User: A proline on a loop of the target, a DNA methyltransferase from Collinsella, sits against this nanobody's framework. What surrounds it?

The target sequence is: MGKVLDEDLVYEILSVVAEIPAGCVASYGQIARLIGREKNSRLVGAVLSEADRYGDYPCHRVVNHAGRLAPNFPDQRALLTEEGVAFRDNGCVDMKKHQWNE

The starting nanobody, numbered sequentially rather than by an antibody scheme, is: QVQLQESGGGLVQAGGSLRLSCTTSGLTISIAIVSWFRQAPGEEREFVGAIIVRRDRTDYADSVKGRFTISRDNAKNTFYLQMNSLKTEDTAVYYCAASERSSSYSYSSKVYWGQGTQVTVSS

Structure prediction before any mutation:
Amino acid sequence: MGKVLDEDLVYEILSVVAEIPAGCVASYGQIARLIGREKNSRLVGAVLSEADRYGDYPCHRVVNHAGRLAPNFPDQRALLTEEGVAFRDNGCVDMKKHQWNE
Amino acid sequence: QVQLQESGGGLVQAGGSLRLSCTTSGLTISIAIVSWFRQAPGEEREFVGAIIVRRDRTDYADSVKGRFTISRDNAKNTFYLQMNSLKTEDTAVYYCAASERSSSYSYSSKVYWGQGTQVTVSS
Repeated sequence: MGKVLDEDLVYEILSVVAEIPAGCVASYGQIARLIGREKNSRLVGAVLSEADRYGDYPCHRVVNHAGRLAPNFPDQRALLTEEGVAFRDNGCVDMKKHQWNE
Repeated sequence: QVQLQESGGGLVQAGGSLRLSCTTSGLTISIAIVSWFRQAPGEEREFVGAIIVRRDRTDYADSVKGRFTISRDNAKNTFYLQMNSLKTEDTAVYYCAASERSSSYSYSSKVYWGQGTQVTVSS
């Protein structure tokens, strides 16, 4: 876990990310739960930061539990907006409308 | 190599206006998404607005909607942030960032950042 990510775990996480439909978002914690690692939502963030090394994944569809966008992902909002995702006044995704039902 | 350079920052009184420029080189403009961010000392970087060139579409943070406008000049490879009715809370370093997205099916892109330009709004 520390220095080197387990590639089986990486692809397990990225497989879940690939399933998020356009127009929906998932939280880091939601993805962690779906892979049976409920207490390791930071692991999901670490995997997503390196996802380009493993392929082309819709990482823009992953937000925190409150719908807050990733700070180092400047076009995330534009990509979500193209998919019809609505934002609240504070800049977070409207999770009531857009959170993936899994 | 893609490069972005912001300019046009400075000191302005509250209620005033300022236009920032983001001059690009090496960027394929037709497929670009260009975003403006700002960061005050001790604060997290905040989204200001963006233009999706292939859709000719702009989006703004609620805090600046109606006061700020993004435009572009293709002949000069430059994007603008026109800031009107400036408030002291608009004081920040403003950054432009760009990515190239040829289609909605491509999720991976390189992101390029400018160096930032200081805007100071005095009361």

Reply: All structures and outcomes here are computed, not measured in a lab. The proline is the target's P74, met by the binder's F37, A97, V111 and W113. Nearby, the target's D75 and E82 pair with binder arginines, and its R77 pairs with the binder's D59. The best design so far is the incumbent, and each round modifies it and is compared with it.

User: What does S to W at position 35 do to affinity?

Reply: It sharply reduces predicted affinity. This CDR1 serine hydrogen-bonds to the backbone of the target's P74. Tryptophan yields no reliable pose, probably because it is too bulky there.

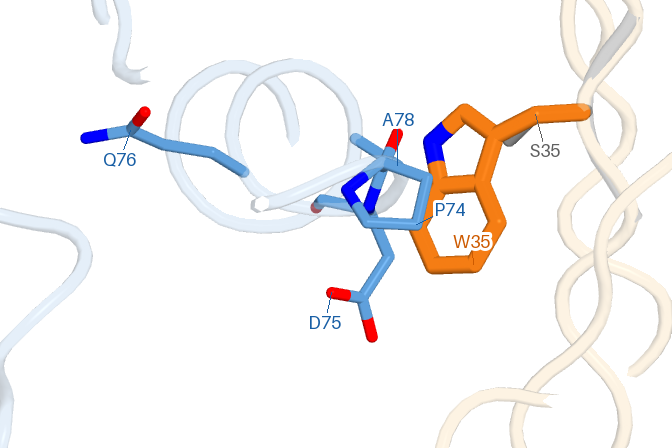
S to W at position 35 is overlaid on the earlier pose, old side chain gray and new orange, with the target's P74, D75 and A78 in blue. Throughout, dashed lines are the polar contacts of just the one model drawn; the text goes by what most predictions agree on, which may be fewer bonds.

User: Which way does affinity shift with R to H at position 55 and Y to L at position 105?

Reply: Upward, by prediction, making this the incumbent. In CDR2, H55 replaces a salt bridge to the target's E82 with a hydrogen bond and packing. In CDR3, Y105 only grazed the target's D56, whereas L105 rests on its P58, a reasonable nonpolar match. Some neighboring contacts with D56 disappear. Neither swap can take sole credit.

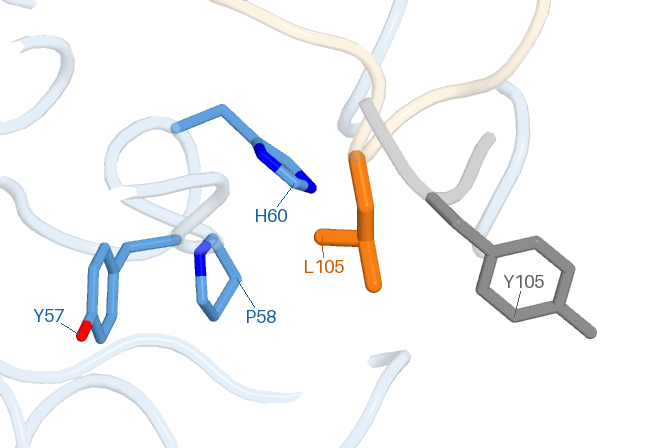
Y to L at position 105, with the old binder overlaid on the new pose, near the target's Y57, P58 and H60.

User: Rate H to K at position 55 for affinity.

Reply: Null, most likely, so H55 stays. Lysine still lies against the target's E82 but loses the hydrogen bond, suggesting that bond is dispensable.

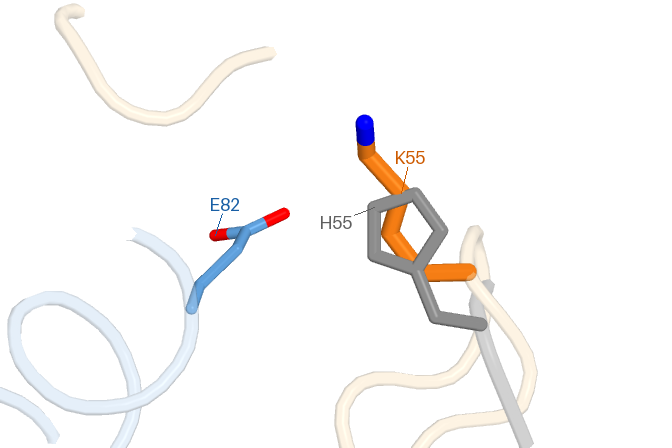
H to K at position 55, beside the target's E82.

User: With R to L at position 101, does the binder hold on differently?

Reply: Yes, its predicted hold is far weaker. R101 in CDR3 forms a salt bridge with the target's D75 and leans on its L79. Leucine cannot pair with an acid, which may be why no dependable pose emerges.

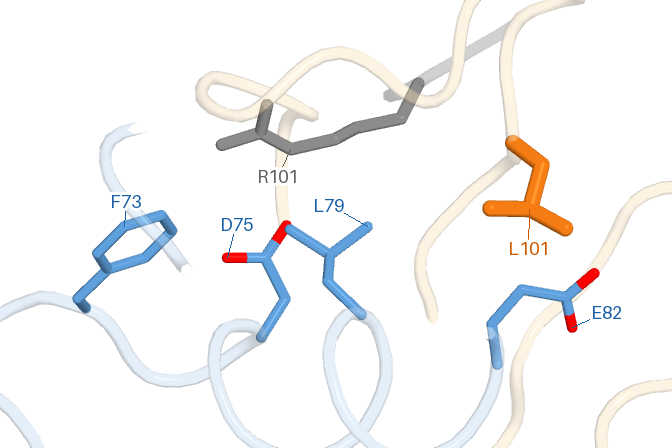
R to L at position 101, near the target's D75 and L79.

User: What does S to Y at position 108 do?

Reply: It reduces predicted affinity. In the incumbent, this CDR3 serine hydrogen-bonds to the target's D52. Tyrosine keeps the contact but not the bond, perhaps because its hydroxyl reaches too far.

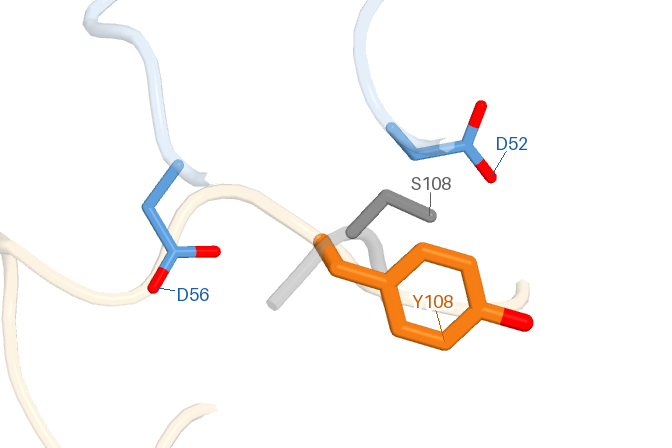
S to Y at position 108, near the target's D52 and D56.

User: Predict the direction for R to Y at position 54.

Reply: Downward; affinity likely drops. The CDR2 salt bridge to the target's E82 becomes a hydrogen bond with packing, apparently a poorer substitute. The binder's I33 and A97 also lose touch with the target's D75 and P74, respectively.

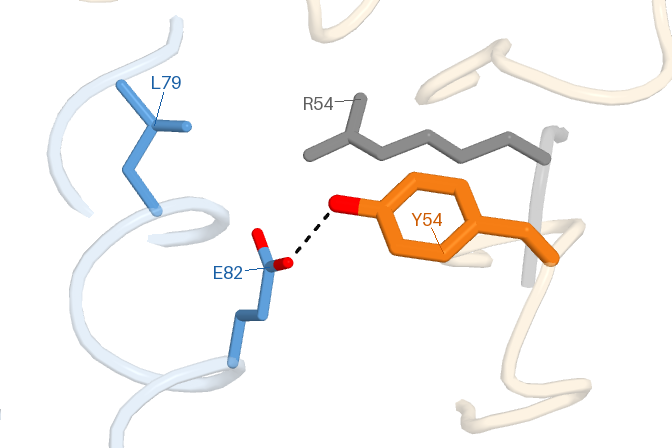
R to Y at position 54, near the target's L79 and E82.

User: How would you rate R to S at position 57?

Reply: Positive, most likely, and S57 joins the incumbent. Neither side chain at this CDR2 position touches the target consistently, so the contacts don't explain the gain.

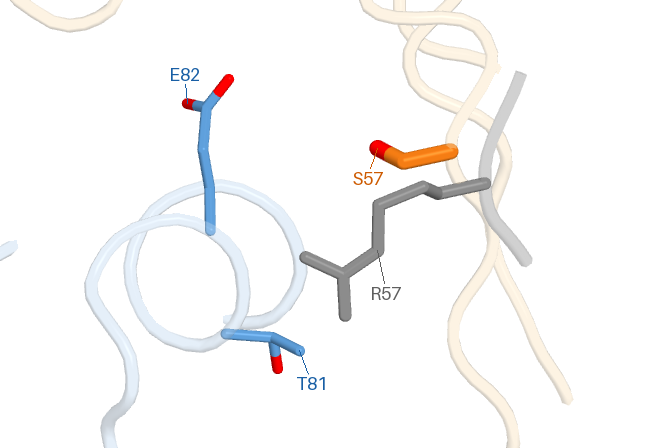
R to S at position 57, near the target's T81 and E82.

User: Do L to W at position 105 and S to I at position 106 change the hold?

Reply: Yes, the modelled hold is much weaker. W105 still meets the target's P58, while I106 presses against its D56, which serine only brushed. Extra bulk or a greasy group beside an acid could be responsible, but the swaps cannot be separated.

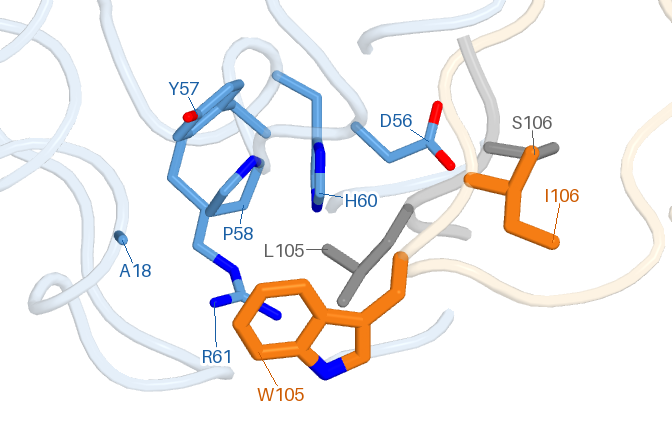
L to W at position 105 and S to I at position 106, near the target's D56, Y57 and P58.

User: What do S to D at position 104 and Y to R at position 107 do?

Reply: They leave predicted affinity about the same, and neither is kept. In CDR3, position 104 goes from glancing contacts to packing on the target's L79, while 107 moves from the target's D52 to its F73. The binder's R54 and H55 lose their bonds to the target's E82, but its S57 gains one, and L105 forms a backbone bond with the target's Y57. Gains and losses may cancel.

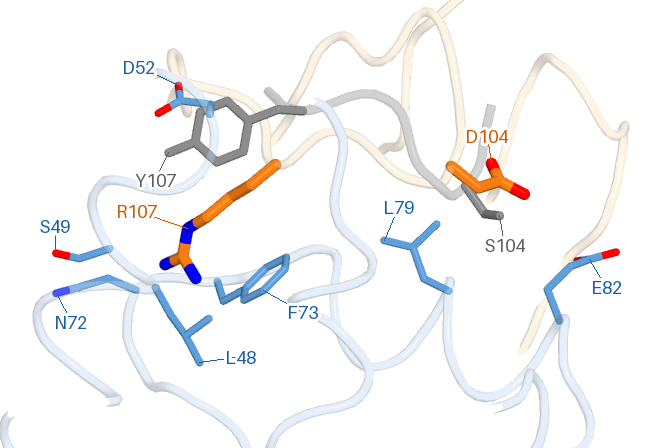
S to D at position 104 and Y to R at position 107, with the target's D52, F73 and L79.

User: Which direction for R to P at position 54?

Reply: Steeply downward in the prediction. Proline cannot bridge to the target's E82 and may distort CDR2. The pose shifts, and the binder's R101 also loses its salt bridge to the target's D75.

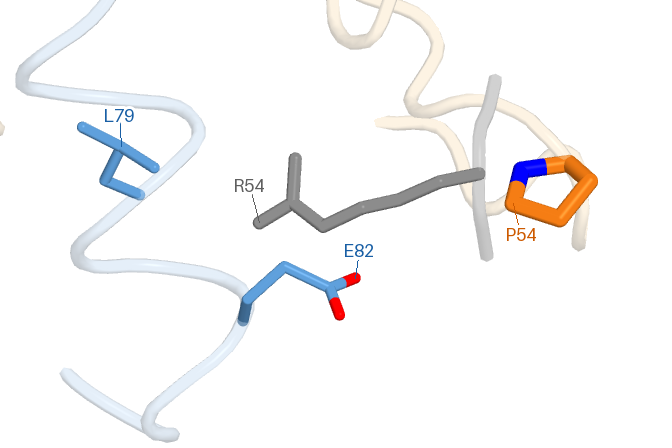
R to P at position 54, near the target's L79 and E82.

User: Rate R to K at position 54.

Reply: Negative, most likely. Lysine keeps the charge but makes no lasting contact with the target's E82 or anything else. Arginine's longer reach and broader charged tip seem to matter.

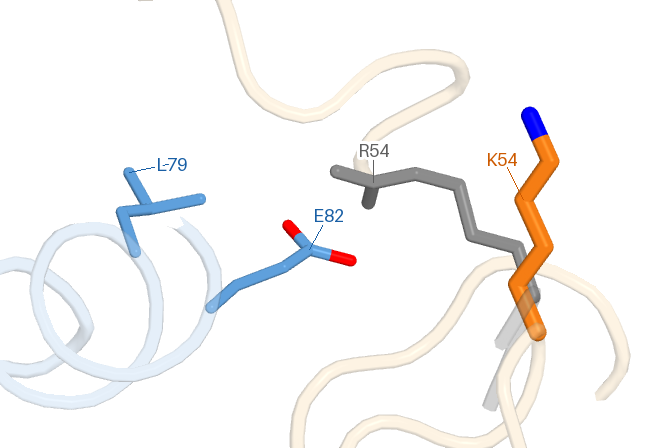
R to K at position 54, near the target's L79 and E82.

User: Does S to Y at position 99 alter the hold?

Reply: Yes, it is predicted to loosen greatly. This CDR3 serine hydrogen-bonds to the target's D75. Tyrosine has a hydroxyl too, but gives no credible pose, suggesting there is no room for its ring.

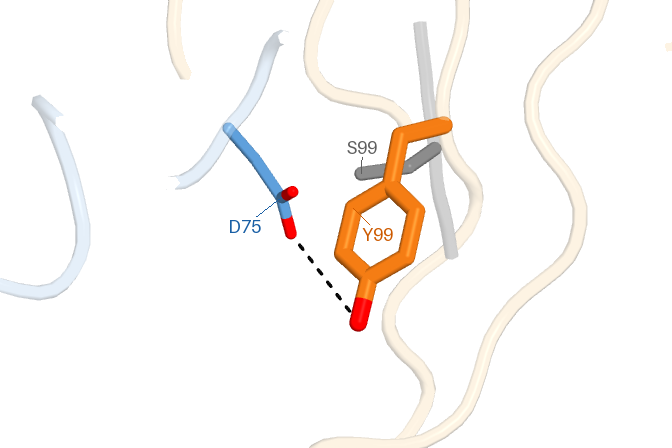
S to Y at position 99, beside the target's D75.

User: What is the effect of I to Y at position 52?

Reply: A large reduction in predicted affinity, with no trustworthy pose. I52 in CDR2 fits against the target's helix at A78 and E82, and a longer aromatic side chain probably crowds it.

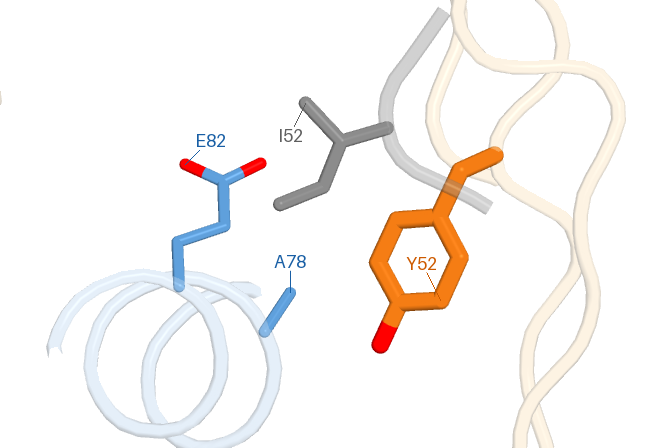
I to Y at position 52, near the target's A78 and E82.

User: Predict the shift for I to Y at position 33.

Reply: Downward; affinity likely falls. I33 in CDR1 sits against the target's D75 and L79. Tyrosine instead meets A78, L79 and E82, hydrogen-bonding to the last. But the pose moves, and the binder's R101 loses its salt bridge, a cost the new contacts apparently don't repay.

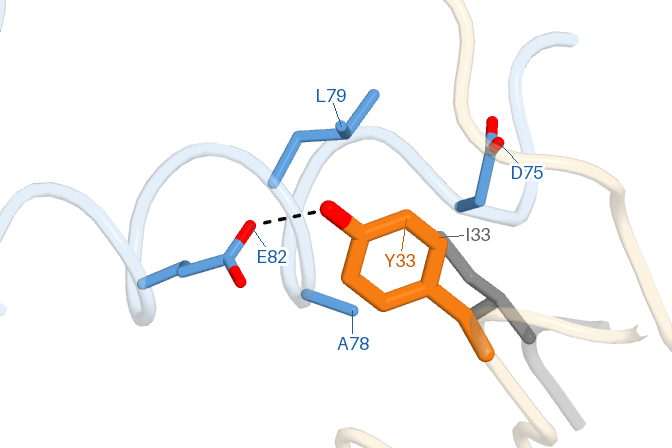
I to Y at position 33, with the target's D75, A78, L79 and E82.

User: Rate R to Y at position 54 together with Y to D at position 107.

Reply: Strongly negative, most likely, with no reliable pose. The first swap removes the salt bridge to the target's E82 and was already unfavorable alone. The second puts an acid where tyrosine lay against the target's D52, so repulsion may add to the loss.

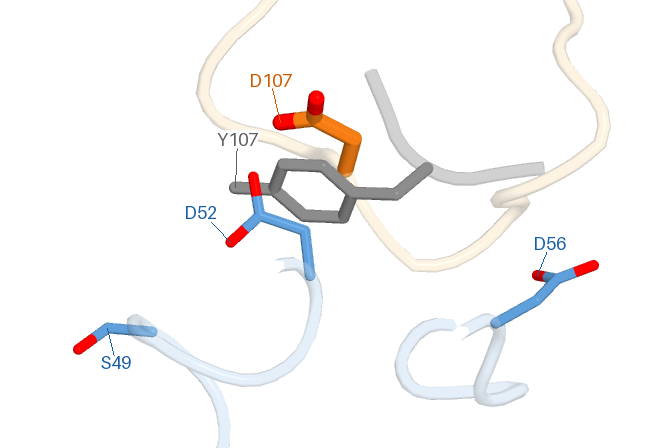
Y to D at position 107, near the target's D52 and D56.

User: Does the binder hold differently with I to S at position 33?

Reply: Yes, far more weakly, by prediction. Serine loses the target's L79 and scarcely reaches its D75. The pose shifts, pulling the binder's H55, L105 and Y107 off their packing partners. With tyrosine also unfavorable, this spot seems to suit a medium-sized nonpolar residue.

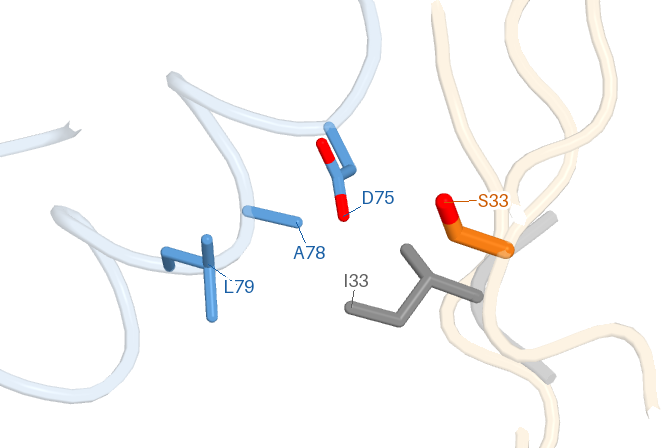
I to S at position 33, near the target's D75, A78 and L79.

User: What do S to L at position 99 and R to E at position 101 do?

Reply: They greatly reduce predicted affinity, leaving no dependable pose. Both original residues bond to the target's D75. Leucine's side chain cannot, and glutamate should repel it, though their separate costs are unknown.

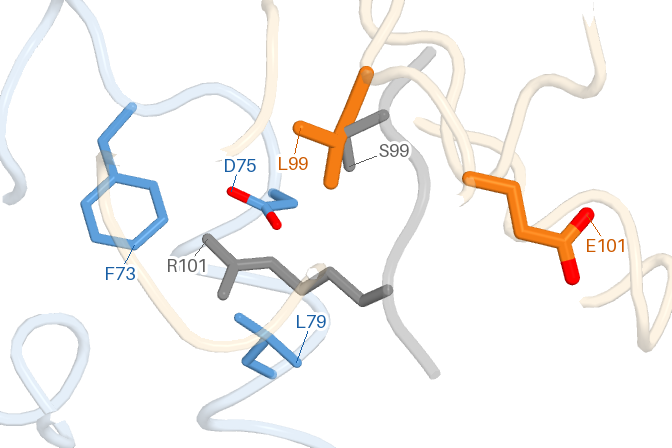
S to L at position 99 and R to E at position 101, near the target's D75 and L79.

User: Which way does V to Y at position 111 move affinity?

Reply: Upward; affinity likely rises, and this becomes the incumbent. The CDR3 valine touched only the target's P74. Tyrosine spreads across F73, P74 and D75 and hydrogen-bonds to D75, so both ring and hydroxyl appear useful. The binder's Y107 also gains a hydrogen bond to the target's D52.

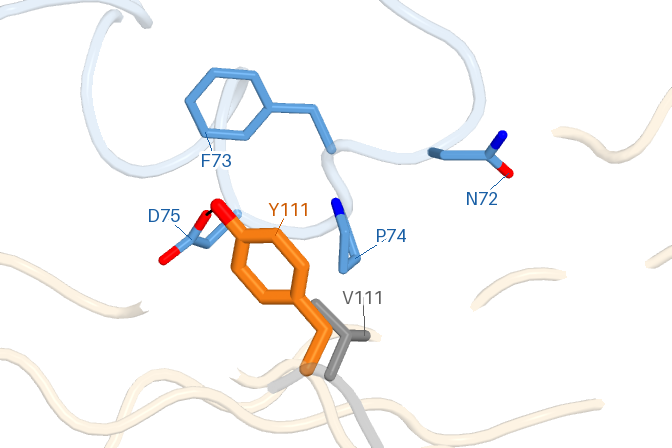
V to Y at position 111, with the target's F73, P74 and D75.

User: How does S to A at position 104 rate?

Reply: Null, most likely, so serine stays. Both residues only skim the target around H60, L79 and E82. The binder's Y107 loses its hydrogen bond to the target's D52, at no evident cost.

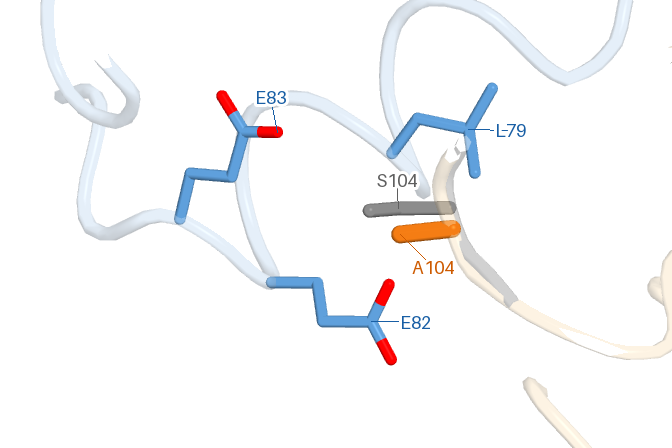
S to A at position 104, near the target's L79, E82 and E83.

User: Which design comes out best, and what does this target want?

Reply: The best design carries H55, S57, L105 and Y111. It is predicted to bind far better than the start, with a confidently modelled interface.

Its sequence is: QVQLQESGGGLVQAGGSLRLSCTTSGLTISIAIVSWFRQAPGEEREFVGAIIVRHDSTDYADSVKGRFTISRDNAKNTFYLQMNSLKTEDTAVYYCAASERSSSLSYSSKYYWGQGTQVTVSS

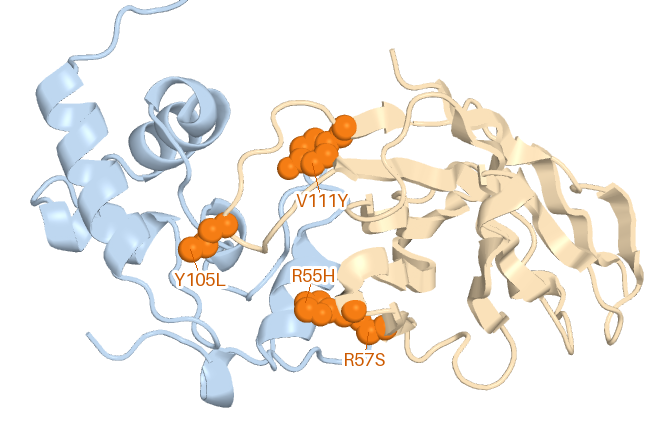
The final complex, with the target pale blue, the binder pale orange and side chains that differ from the start as orange spheres.

The predictions favor surrounding the target's P74 and D75 with small serines at binder positions 35 and 99, arginine at 101 and tyrosine at 111. Along the target's helix from A78 to E82, they favor isoleucines at binder positions 33 and 52 and arginine at 54. Serine is preferred over arginine at 57 and over tyrosine at 108, while 55 and 104 tolerate some change. The binder's F37 and W113 on the target's P74, and its F47 and D59 on the target's R77, persist but are untested.

The predictions argue against large aromatics at binder positions 33, 35, 52 and 99, shrinking 33, replacing the arginines at 54 and 101, and, more tentatively, placing acids opposite the target's D52 or D75.